The target is a thiol-disulfide oxidoreductase from Plesiocystis pacifica, or possibly one domain of it. Its site spanned two neighbouring patches, Trp60 to Pro63 and Glu122 to Phe126, bordered by the acidic Glu115, Asp116, Glu143 and Asp146.

Target sequence: MGELAALPEPTYIPEKSCRQDFALGEPVKPFRLARVDGQAAIAPEGYRGRVMLLNFWGTWCKPCLEELPKFDALYRRYHESGLTLVAVATDEDAAPVEAFINEHKLAARVALGGEDAAGAYERPSFPFSLVVDGEGTIVATYEFVDETCLGELEQTLRTELAKL

Starting minibinder: QRPPLTEAEIREAARGFSSPREFRRFFKREFIALQERYGDAEDFDERVREFRRRFRGAFRAFLARRRRQ

Predicted starting complex, target first:
């Protein structure tokens, strides 16, 4: 890992919080899933020393499609400061996932086959997301993050990135 | 026009499910229907929050029933 860049200025103003309270303080649950782009499989332990925004979604889920490009923009803004974005698709077929990635030019690491990995968190609904610190601990959790909650999410990411 | 499922109705439908995976499939079907009907409505976000709240409550009841069996 090279030297991390200083934090850029924030994009959003923290106004409201969409934080949830599941799984806080627990280690991120293990999984090993194929990447949609055919690169090395995604597993959470490969991102120790970085802050991970771990998102569970599906192309059938309109709120998922609304939030993910916004998370991708945060990833692009903060990746040199140590942010990783992992988006775990729960779709049965890869083609709709590939189409969405190409349409939006997503830079996120996108995993396939995520139904069981998502199910391990015992959430019946999508989307949901976790902020995982550099030691692999879940420090924040979210369901749908609309425009009013992006500022708090960004602030949470910046707080954890400053600790790296 | 049929009113949205209540938490009690979701619990009753789930009595026939044998696994958490079946419950998640039911969530998916009902969520797609909600989106088809209300996806362009001004109050869609509120409908999604309520829908998720009801399903979360029913899922906890489903898991509790499985432990007793």
């Amino acid at each position: 890992m090279g030297e991390l860049a200083a934090l850029p200025e924030p994009t959003y103003i923290p106004e409201k919080s969409c934080r949830q309270d599941f799984a806080l303080g627990e280690p991120v649950k293990p999984f090993r899933l194929a990447r949609v782009d055919g690169q090395a499989a995604i597993a959470p332990e490969g991102y120790r020393g970085r802050v991970m925004l771990l998102n569970f979604w599906g192309t059938w889920c309109k709120p998922c499609l609304e939030e993910l490009p916004k998370f991708d923009a945060l990833y692009r803004r903060y990746h040199e400061s140590g942010l990783t974005l992992v988006a775990v698709a729960t779709d049965e077929d890869a083609a709709p996932v590939e189409a969405f990635i190409n349409e939006h030019k997503l830079a996120a690491r996108v995993a396939l086959g995520g139904e069981d990995a998502a199910g391990a968190y015992e959430r019946p609904s999508f989307p949901f997301s976790l902020v995982v610190d550099g030691e692999g601990t879940i420090v924040a959790t979210y369901e749908f993050v609309d425009e009013t909650c992006l500022g708090e999410l960004e602030q949470t990411l910046r707080t954890e990135l400053a600790k790296l | 026009q049929r009113p949205p499922l209540t938490e009690a109705e979701i619990r009753e439908a789930a009595r026939g499910f044998s696994s958490p995976r079946e419950f998640r499939r039911f969530f998916k079907r009902e969520f797609i229907a909600l989106q088809e009907r209300y996806g362009d409505a001004e109050d869609f976000d509120e409908r999604v929050r309520e829908f998720r709240r009801r399903f979360r409550g029913a899922f906890r009841a489903f898991l509790a029933r499985r432990r007793r069996q």

The binder met this site with its second and third helices. All structures and outcomes here were computed, not measured. Each design was compared with the parent sequence, the best found up to that point, and its substitutions were discarded unless it became the new parent.

With Phe17→Leu adopted, the target was predicted to be held about equally tightly. Neither side chain made steady contact with the target from this binder loop.

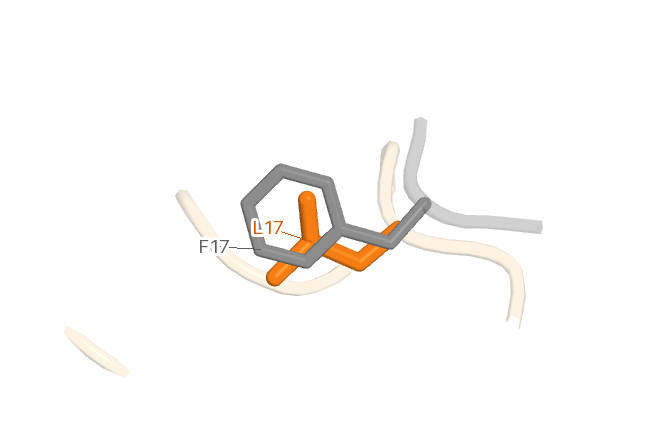
Phe17→Leu, with the old side chain gray and the new one orange; target residues, blue in the close-ups, are too distant to appear here. Each close-up shows one of several predicted models, with close polar atoms joined by dashes; a bond that most other predictions lack is treated as absent in the text.

The Glu12→Ala and Phe59→Tyr variant's predicted affinity was maintained. Binder position 12, in the first helix, stayed clear of the target. In the third helix, Tyr59 kept the phenylalanine's contacts with target Glu122 and Pro124 and added Arg123, without evident benefit.

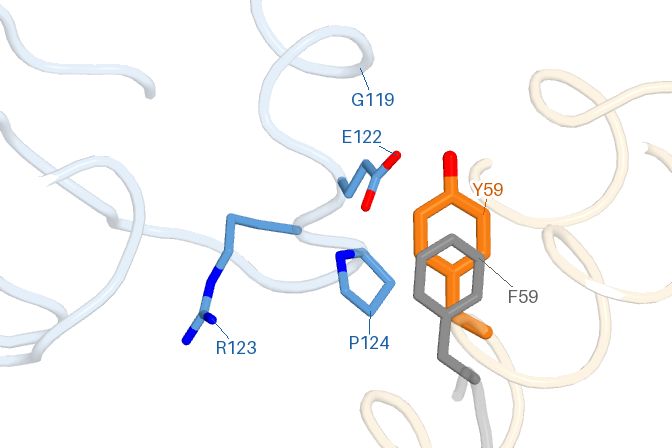
Phe59→Tyr with target Glu122, Arg123 and Pro124.

Arg24→Lys with Arg52→Val left a far weaker predicted binder. In the second helix, Arg24 had formed a salt bridge with target Glu115; in the third, Arg52 had hydrogen-bonded to the backbone of target Phe126. The variant could not be placed reliably, and neither substitution could be blamed alone.

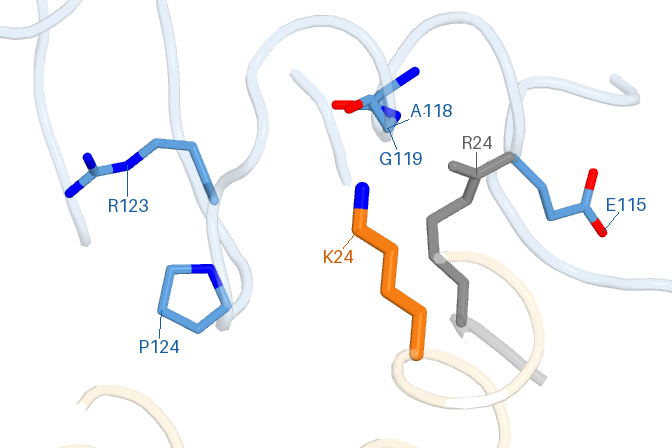
Arg24→Lys with target Glu115, Arg123 and Pro124.

Where Phe27→His and Gln35→Asn were made, modelled affinity slipped. From the second helix, Phe27 had rested against target Trp60, Pro124 and Ser125, while Gln35 hydrogen-bonded to the backbone of Trp60 and Lys62. The new binding arrangement was uncertain, but a more polar ring or a shorter amide could each have been responsible.

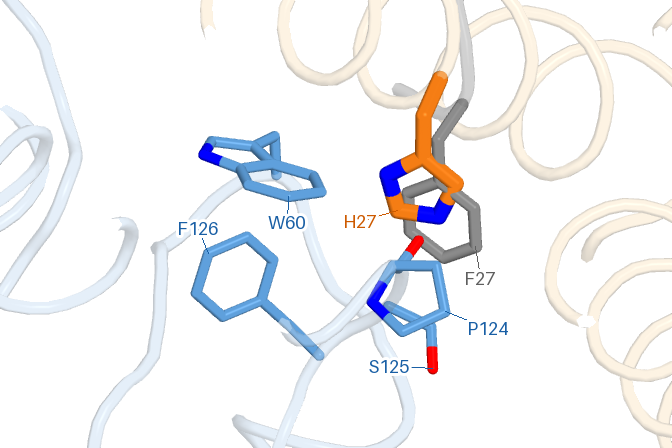
Phe27→His with target Trp60, Pro124, Ser125 and Phe126.

Binding was modelled for Arg24→Asn with Arg49→His, which helped, and this design became the parent sequence. Asn24 lay against target Phe126 instead of pairing with Glu115, which now formed salt bridges with binder Arg21 and Arg25. In the third helix, His49 gave up the arginine's salt bridge to target Asp146 and made no steady contact. An unfavorable approach between binder Arg56 and target Arg123 also disappeared. Neither substitution could be credited separately.

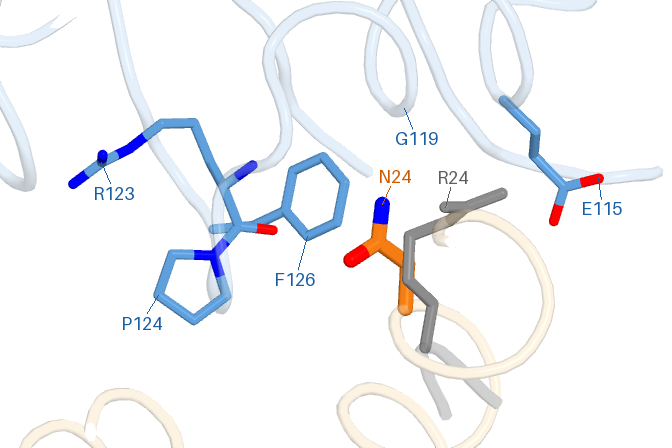
Arg24→Asn with target Glu115, Arg123, Pro124 and Phe126.

With Ile32→Leu, the target was expected to be held far more weakly. Ile32 had touched target Trp60 from the second helix, and the variant yielded no dependable binding arrangement. Since the two side chains are equal in size, branching may have mattered.

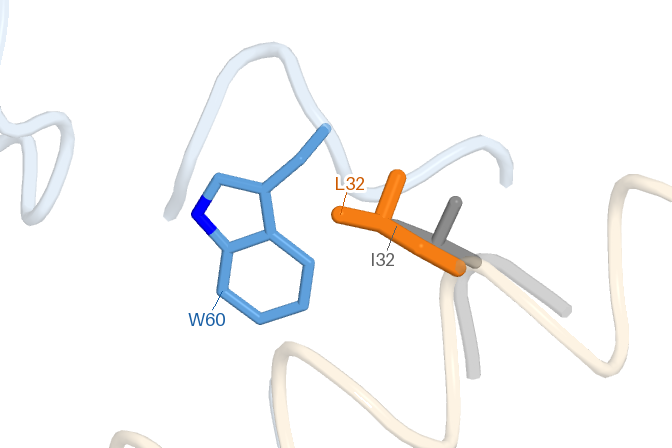
Ile32→Leu with target Trp60.

The Arg52→Leu variant's computed affinity increased greatly, making it the parent sequence. Arg52 had hydrogen-bonded to target Ser125 and the Phe126 backbone and formed a salt bridge with Glu143. Leu52 simply lay against Glu143, while binder Phe23 regained contact with target Pro124 and binder Phe44 reached Lys62 and Pro63. Removing a long, charged side chain may have let the helices settle more closely.

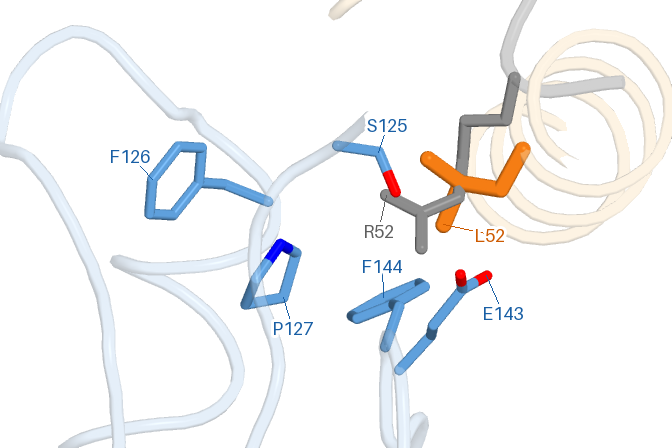
Arg52→Leu with target Ser125, Phe126, Glu143 and Phe144.

Lys28→Gln left a much weaker binder in the prediction. Both side chains touched target Trp60 from the second helix, so the contacts did not explain the loss. Lysine's positive charge may have suited the indole ring or the acidic surroundings.

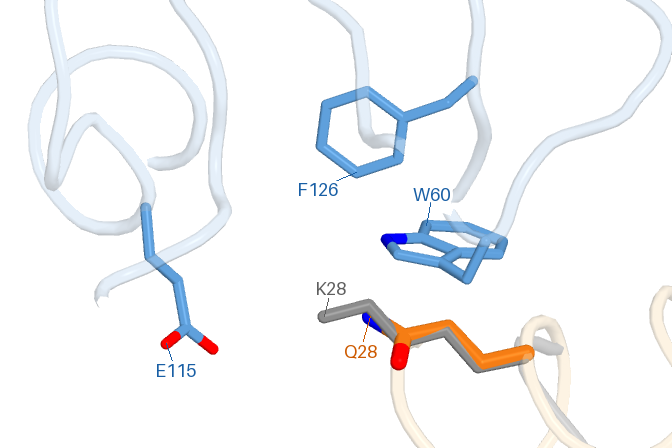
Lys28→Gln with target Trp60, Glu115 and Phe126.

Where Phe44→Leu was made, predicted affinity fell sharply. Phe44, in the third helix, had covered target Lys62 and Pro63, whereas leucine made no steady contact, probably for lack of reach. A new salt bridge between binder Arg60 and target Asp21 did not compensate.

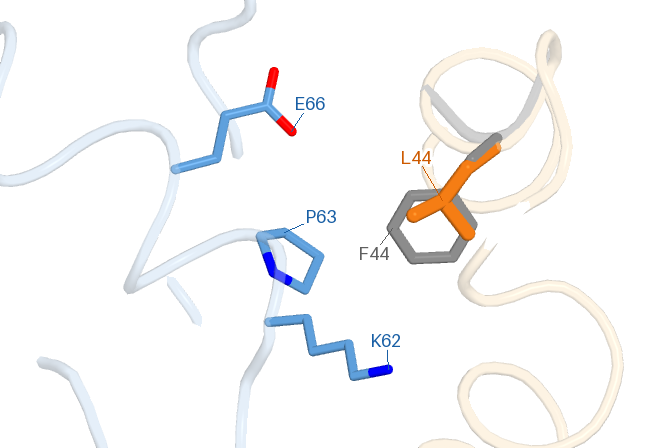
Phe44→Leu with target Lys62, Pro63 and Glu66.

Binding was computed for Phe27→Tyr with His49→Arg, which hurt it badly. Tyr27 kept target Trp60 and Ser125 but traded Pro124 for Phe126. His49 had by now settled against target Phe144 and hydrogen-bonded to Asp146, and arginine kept neither contact. Binder Phe23 and Phe44 also lost their hold, though the substitutions' separate roles were unknown.

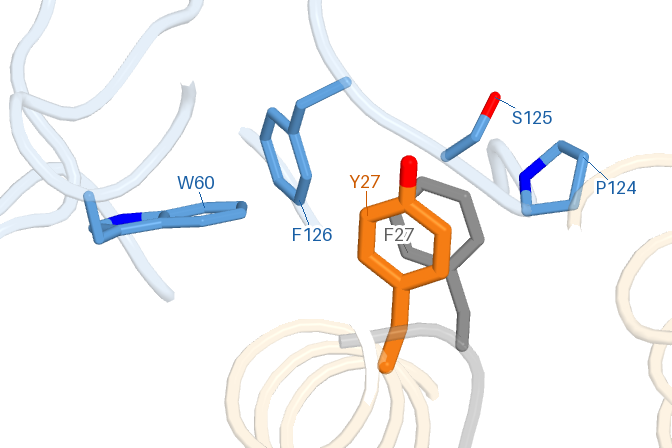
Phe27→Tyr with target Trp60, Pro124, Ser125 and Phe126.

With Phe31→Met, the target was predicted to be held more tightly, and this design became the parent sequence. In the second helix, Phe31 had touched target Cys61 and Pro63, while Met31 touched Trp60 and Pro63. A flexible nonpolar chain may have fitted between those rings better than a rigid phenyl group.

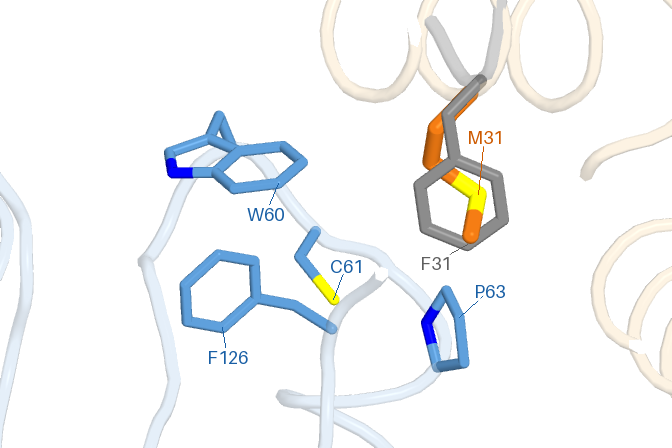
Phe31→Met with target Trp60, Cys61 and Pro63.

The Gln35→Glu variant's modelled affinity decreased steeply. Glutamate still touched target Lys62 but lost the contact with Cys61 and the hydrogen bonds to the Trp60 and Lys62 backbone. Glutamine's amide can donate a hydrogen bond and a carboxylate cannot, which probably accounted for much of the loss.

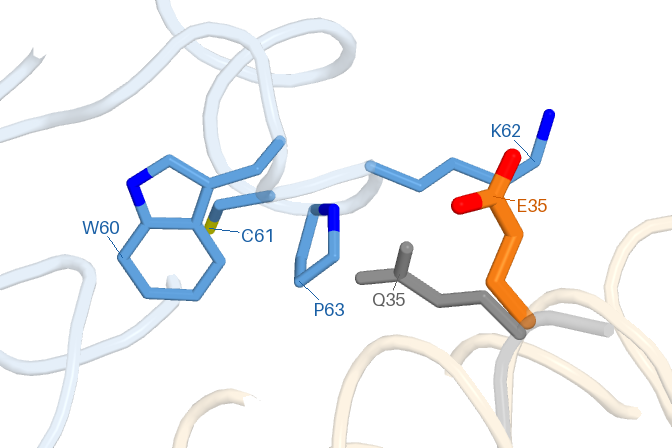
Gln35→Glu with target Trp60, Cys61 and Lys62.

Phe55→Tyr left a predicted binder of about equal strength. Both rings only grazed target Pro124 from the third helix, so the added hydroxyl apparently had little to act on.

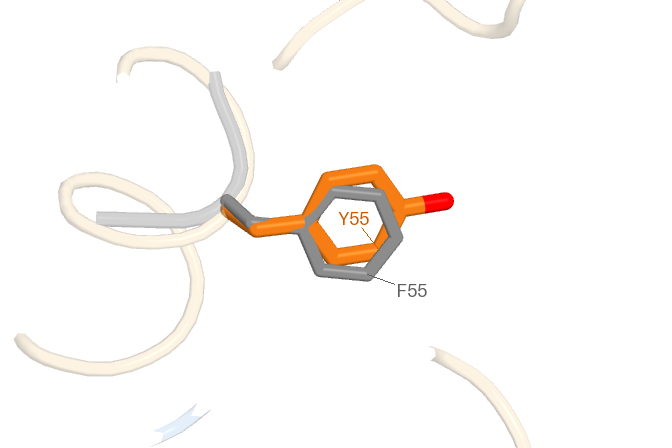
Phe55→Tyr, with no target residue near enough to be drawn.

Where Leu52→Ala was made, computed affinity was preserved. Leucine had rested on target Glu143, while alanine only brushed it and Ser125. This suggested that the earlier gain at this position owed more to removing arginine than to leucine's own packing.

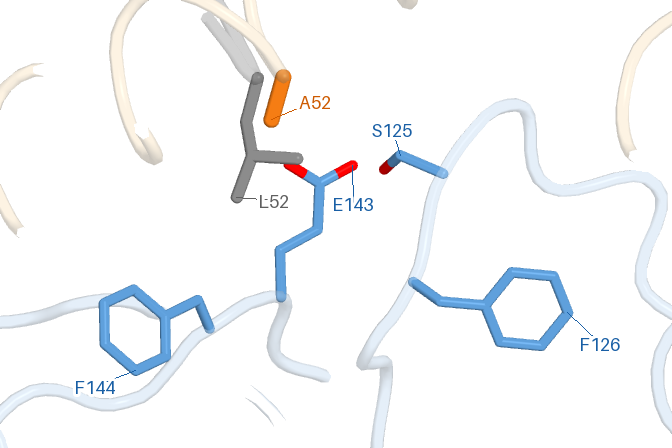
Leu52→Ala with target Ser125, Phe126, Glu143 and Phe144.

Binding was modelled for Arg21→Lys, which neither helped nor hurt appreciably. From the second helix, arginine had paired with target Glu115 and Asp116, and lysine kept only Asp116. One salt bridge seemed sufficient here.

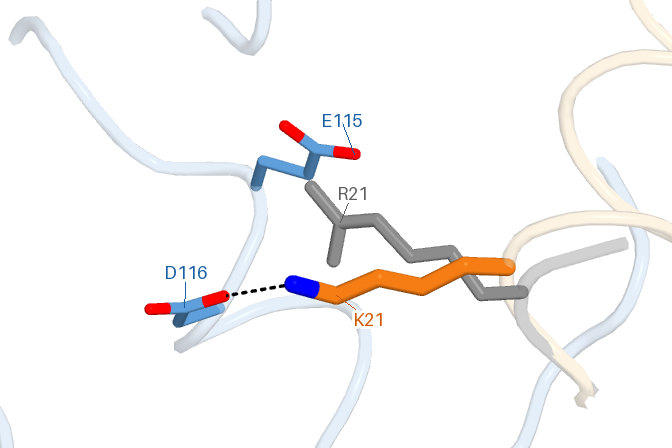
Arg21→Lys with target Glu115 and Asp116.

With Lys28→Ser, the target was expected to be held much more weakly. Serine still touched target Trp60, but binder Asn24 lost a hydrogen bond to the backbone of target Pro124, and binder Phe59 lost contact with Arg123. As with glutamine, merely touching the tryptophan was not enough, and the missing charge was a possible cause.

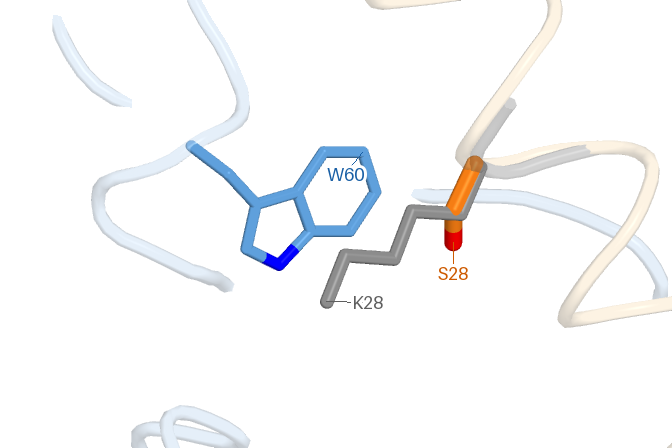
Lys28→Ser with target Trp60.

The Val48→Leu variant's predicted affinity dropped markedly. Valine, in the third helix, had touched both target Pro63 and Phe144, and leucine kept only Pro63. Binder Gln35 and Phe44 lost contacts with target Cys61 and Lys62 respectively, suggesting that the extra bulk shifted the interface.

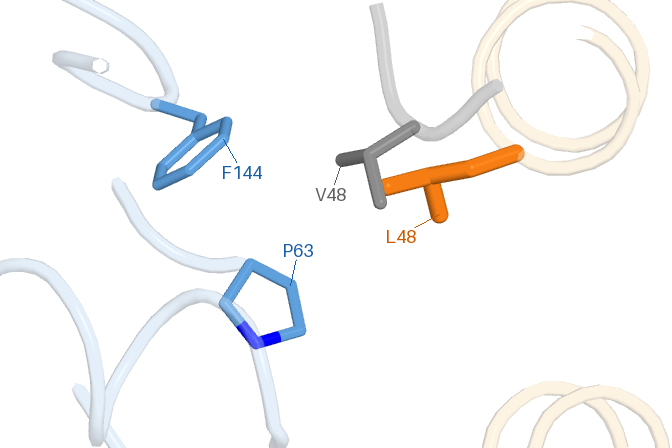
Val48→Leu with target Pro63 and Phe144.

Lys28→Arg with Arg56→His left a weaker binder in the model. Arg28 retained both the positive charge and the contact with target Trp60. In the third helix, Arg56 had lain against target Gln20 and formed a salt bridge with Glu143, whereas His56 hydrogen-bonded to Arg123. The lost bridge was a plausible cause, but either substitution could have contributed.

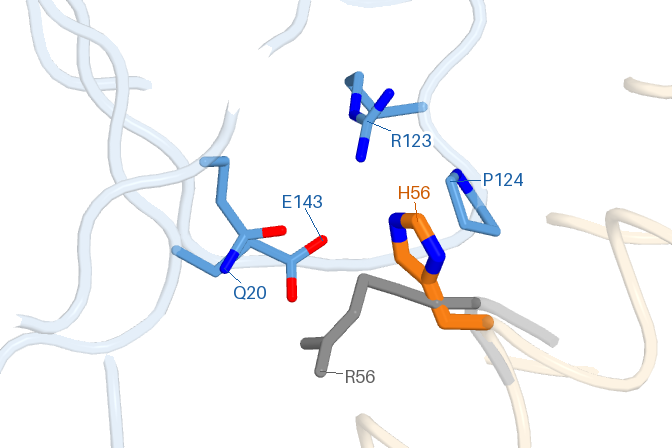
Arg56→His with target Gln20, Arg123 and Glu143.

Where Leu52→Tyr was made, modelled affinity fell a long way. Tyrosine left target Glu143, reached Ser125 and Phe144, and hydrogen-bonded to the Phe126 backbone, as arginine once had. Binder Asp45 lost contact with target Asp146, and binder His49 with Phe144. A large side chain here again seemed to hold other parts of the binder away.

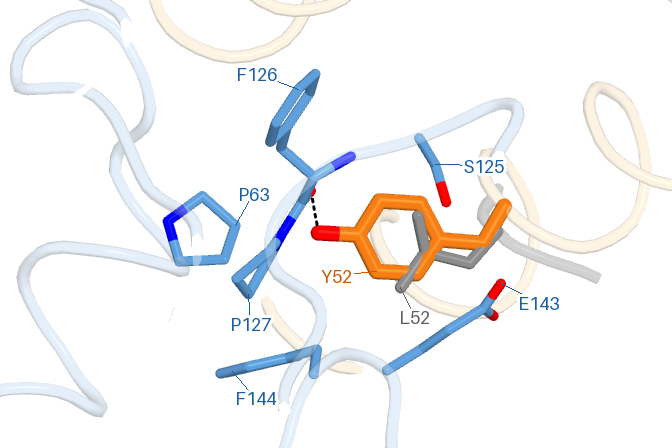
Leu52→Tyr with target Ser125, Phe126, Glu143 and Phe144.

The best design overall carried Arg24→Asn, Phe31→Met, Arg49→His and Arg52→Leu. It was predicted to bind far better than the starting minibinder, with a confidently modelled interface.

Final sequence: QRPPLTEAEIREAARGFSSPREFNRFFKREMIALQERYGDAEDFDERVHEFLRRFRGAFRAFLARRRRQ

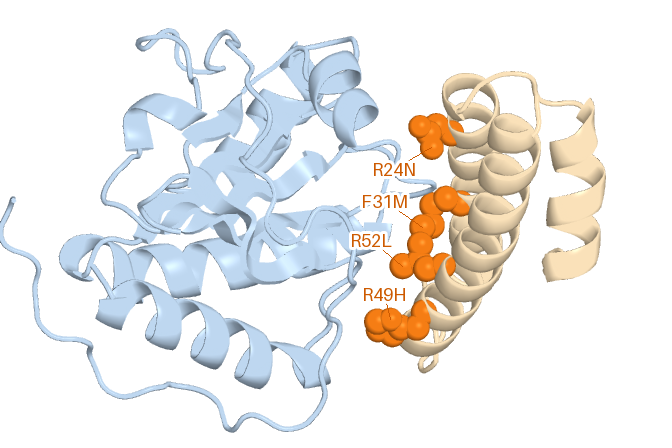
The final complex, with the target pale blue, the binder pale orange and the side chains that differ from the start as orange spheres.

The predictions favored close, largely nonpolar packing around target Trp60, Pro63 and Phe144, using methionine at binder position 31, isoleucine at 32, an aromatic ring at 44 and compact valine at 48. Leucine was a poor replacement at each of the last three. They also favored binder Lys28 against target Trp60, and the amide of binder Gln35 against the neighbouring backbone. Position 52 suited a small or medium nonpolar side chain, leucine or alanine, while arginine and tyrosine fared much worse despite their hydrogen bonds.

Binder Asn24, Phe27, His49 and Arg56 also belonged to the favored interface, although each was changed only alongside another substitution. Binder position 21 accepted either lysine or arginine beside target Asp116, and positions 17 and 55 tolerated conservative changes. The main things to avoid, according to the predictions, were a short or uncharged polar replacement at 28, an acid at 35, and extra bulk at 48 or 52.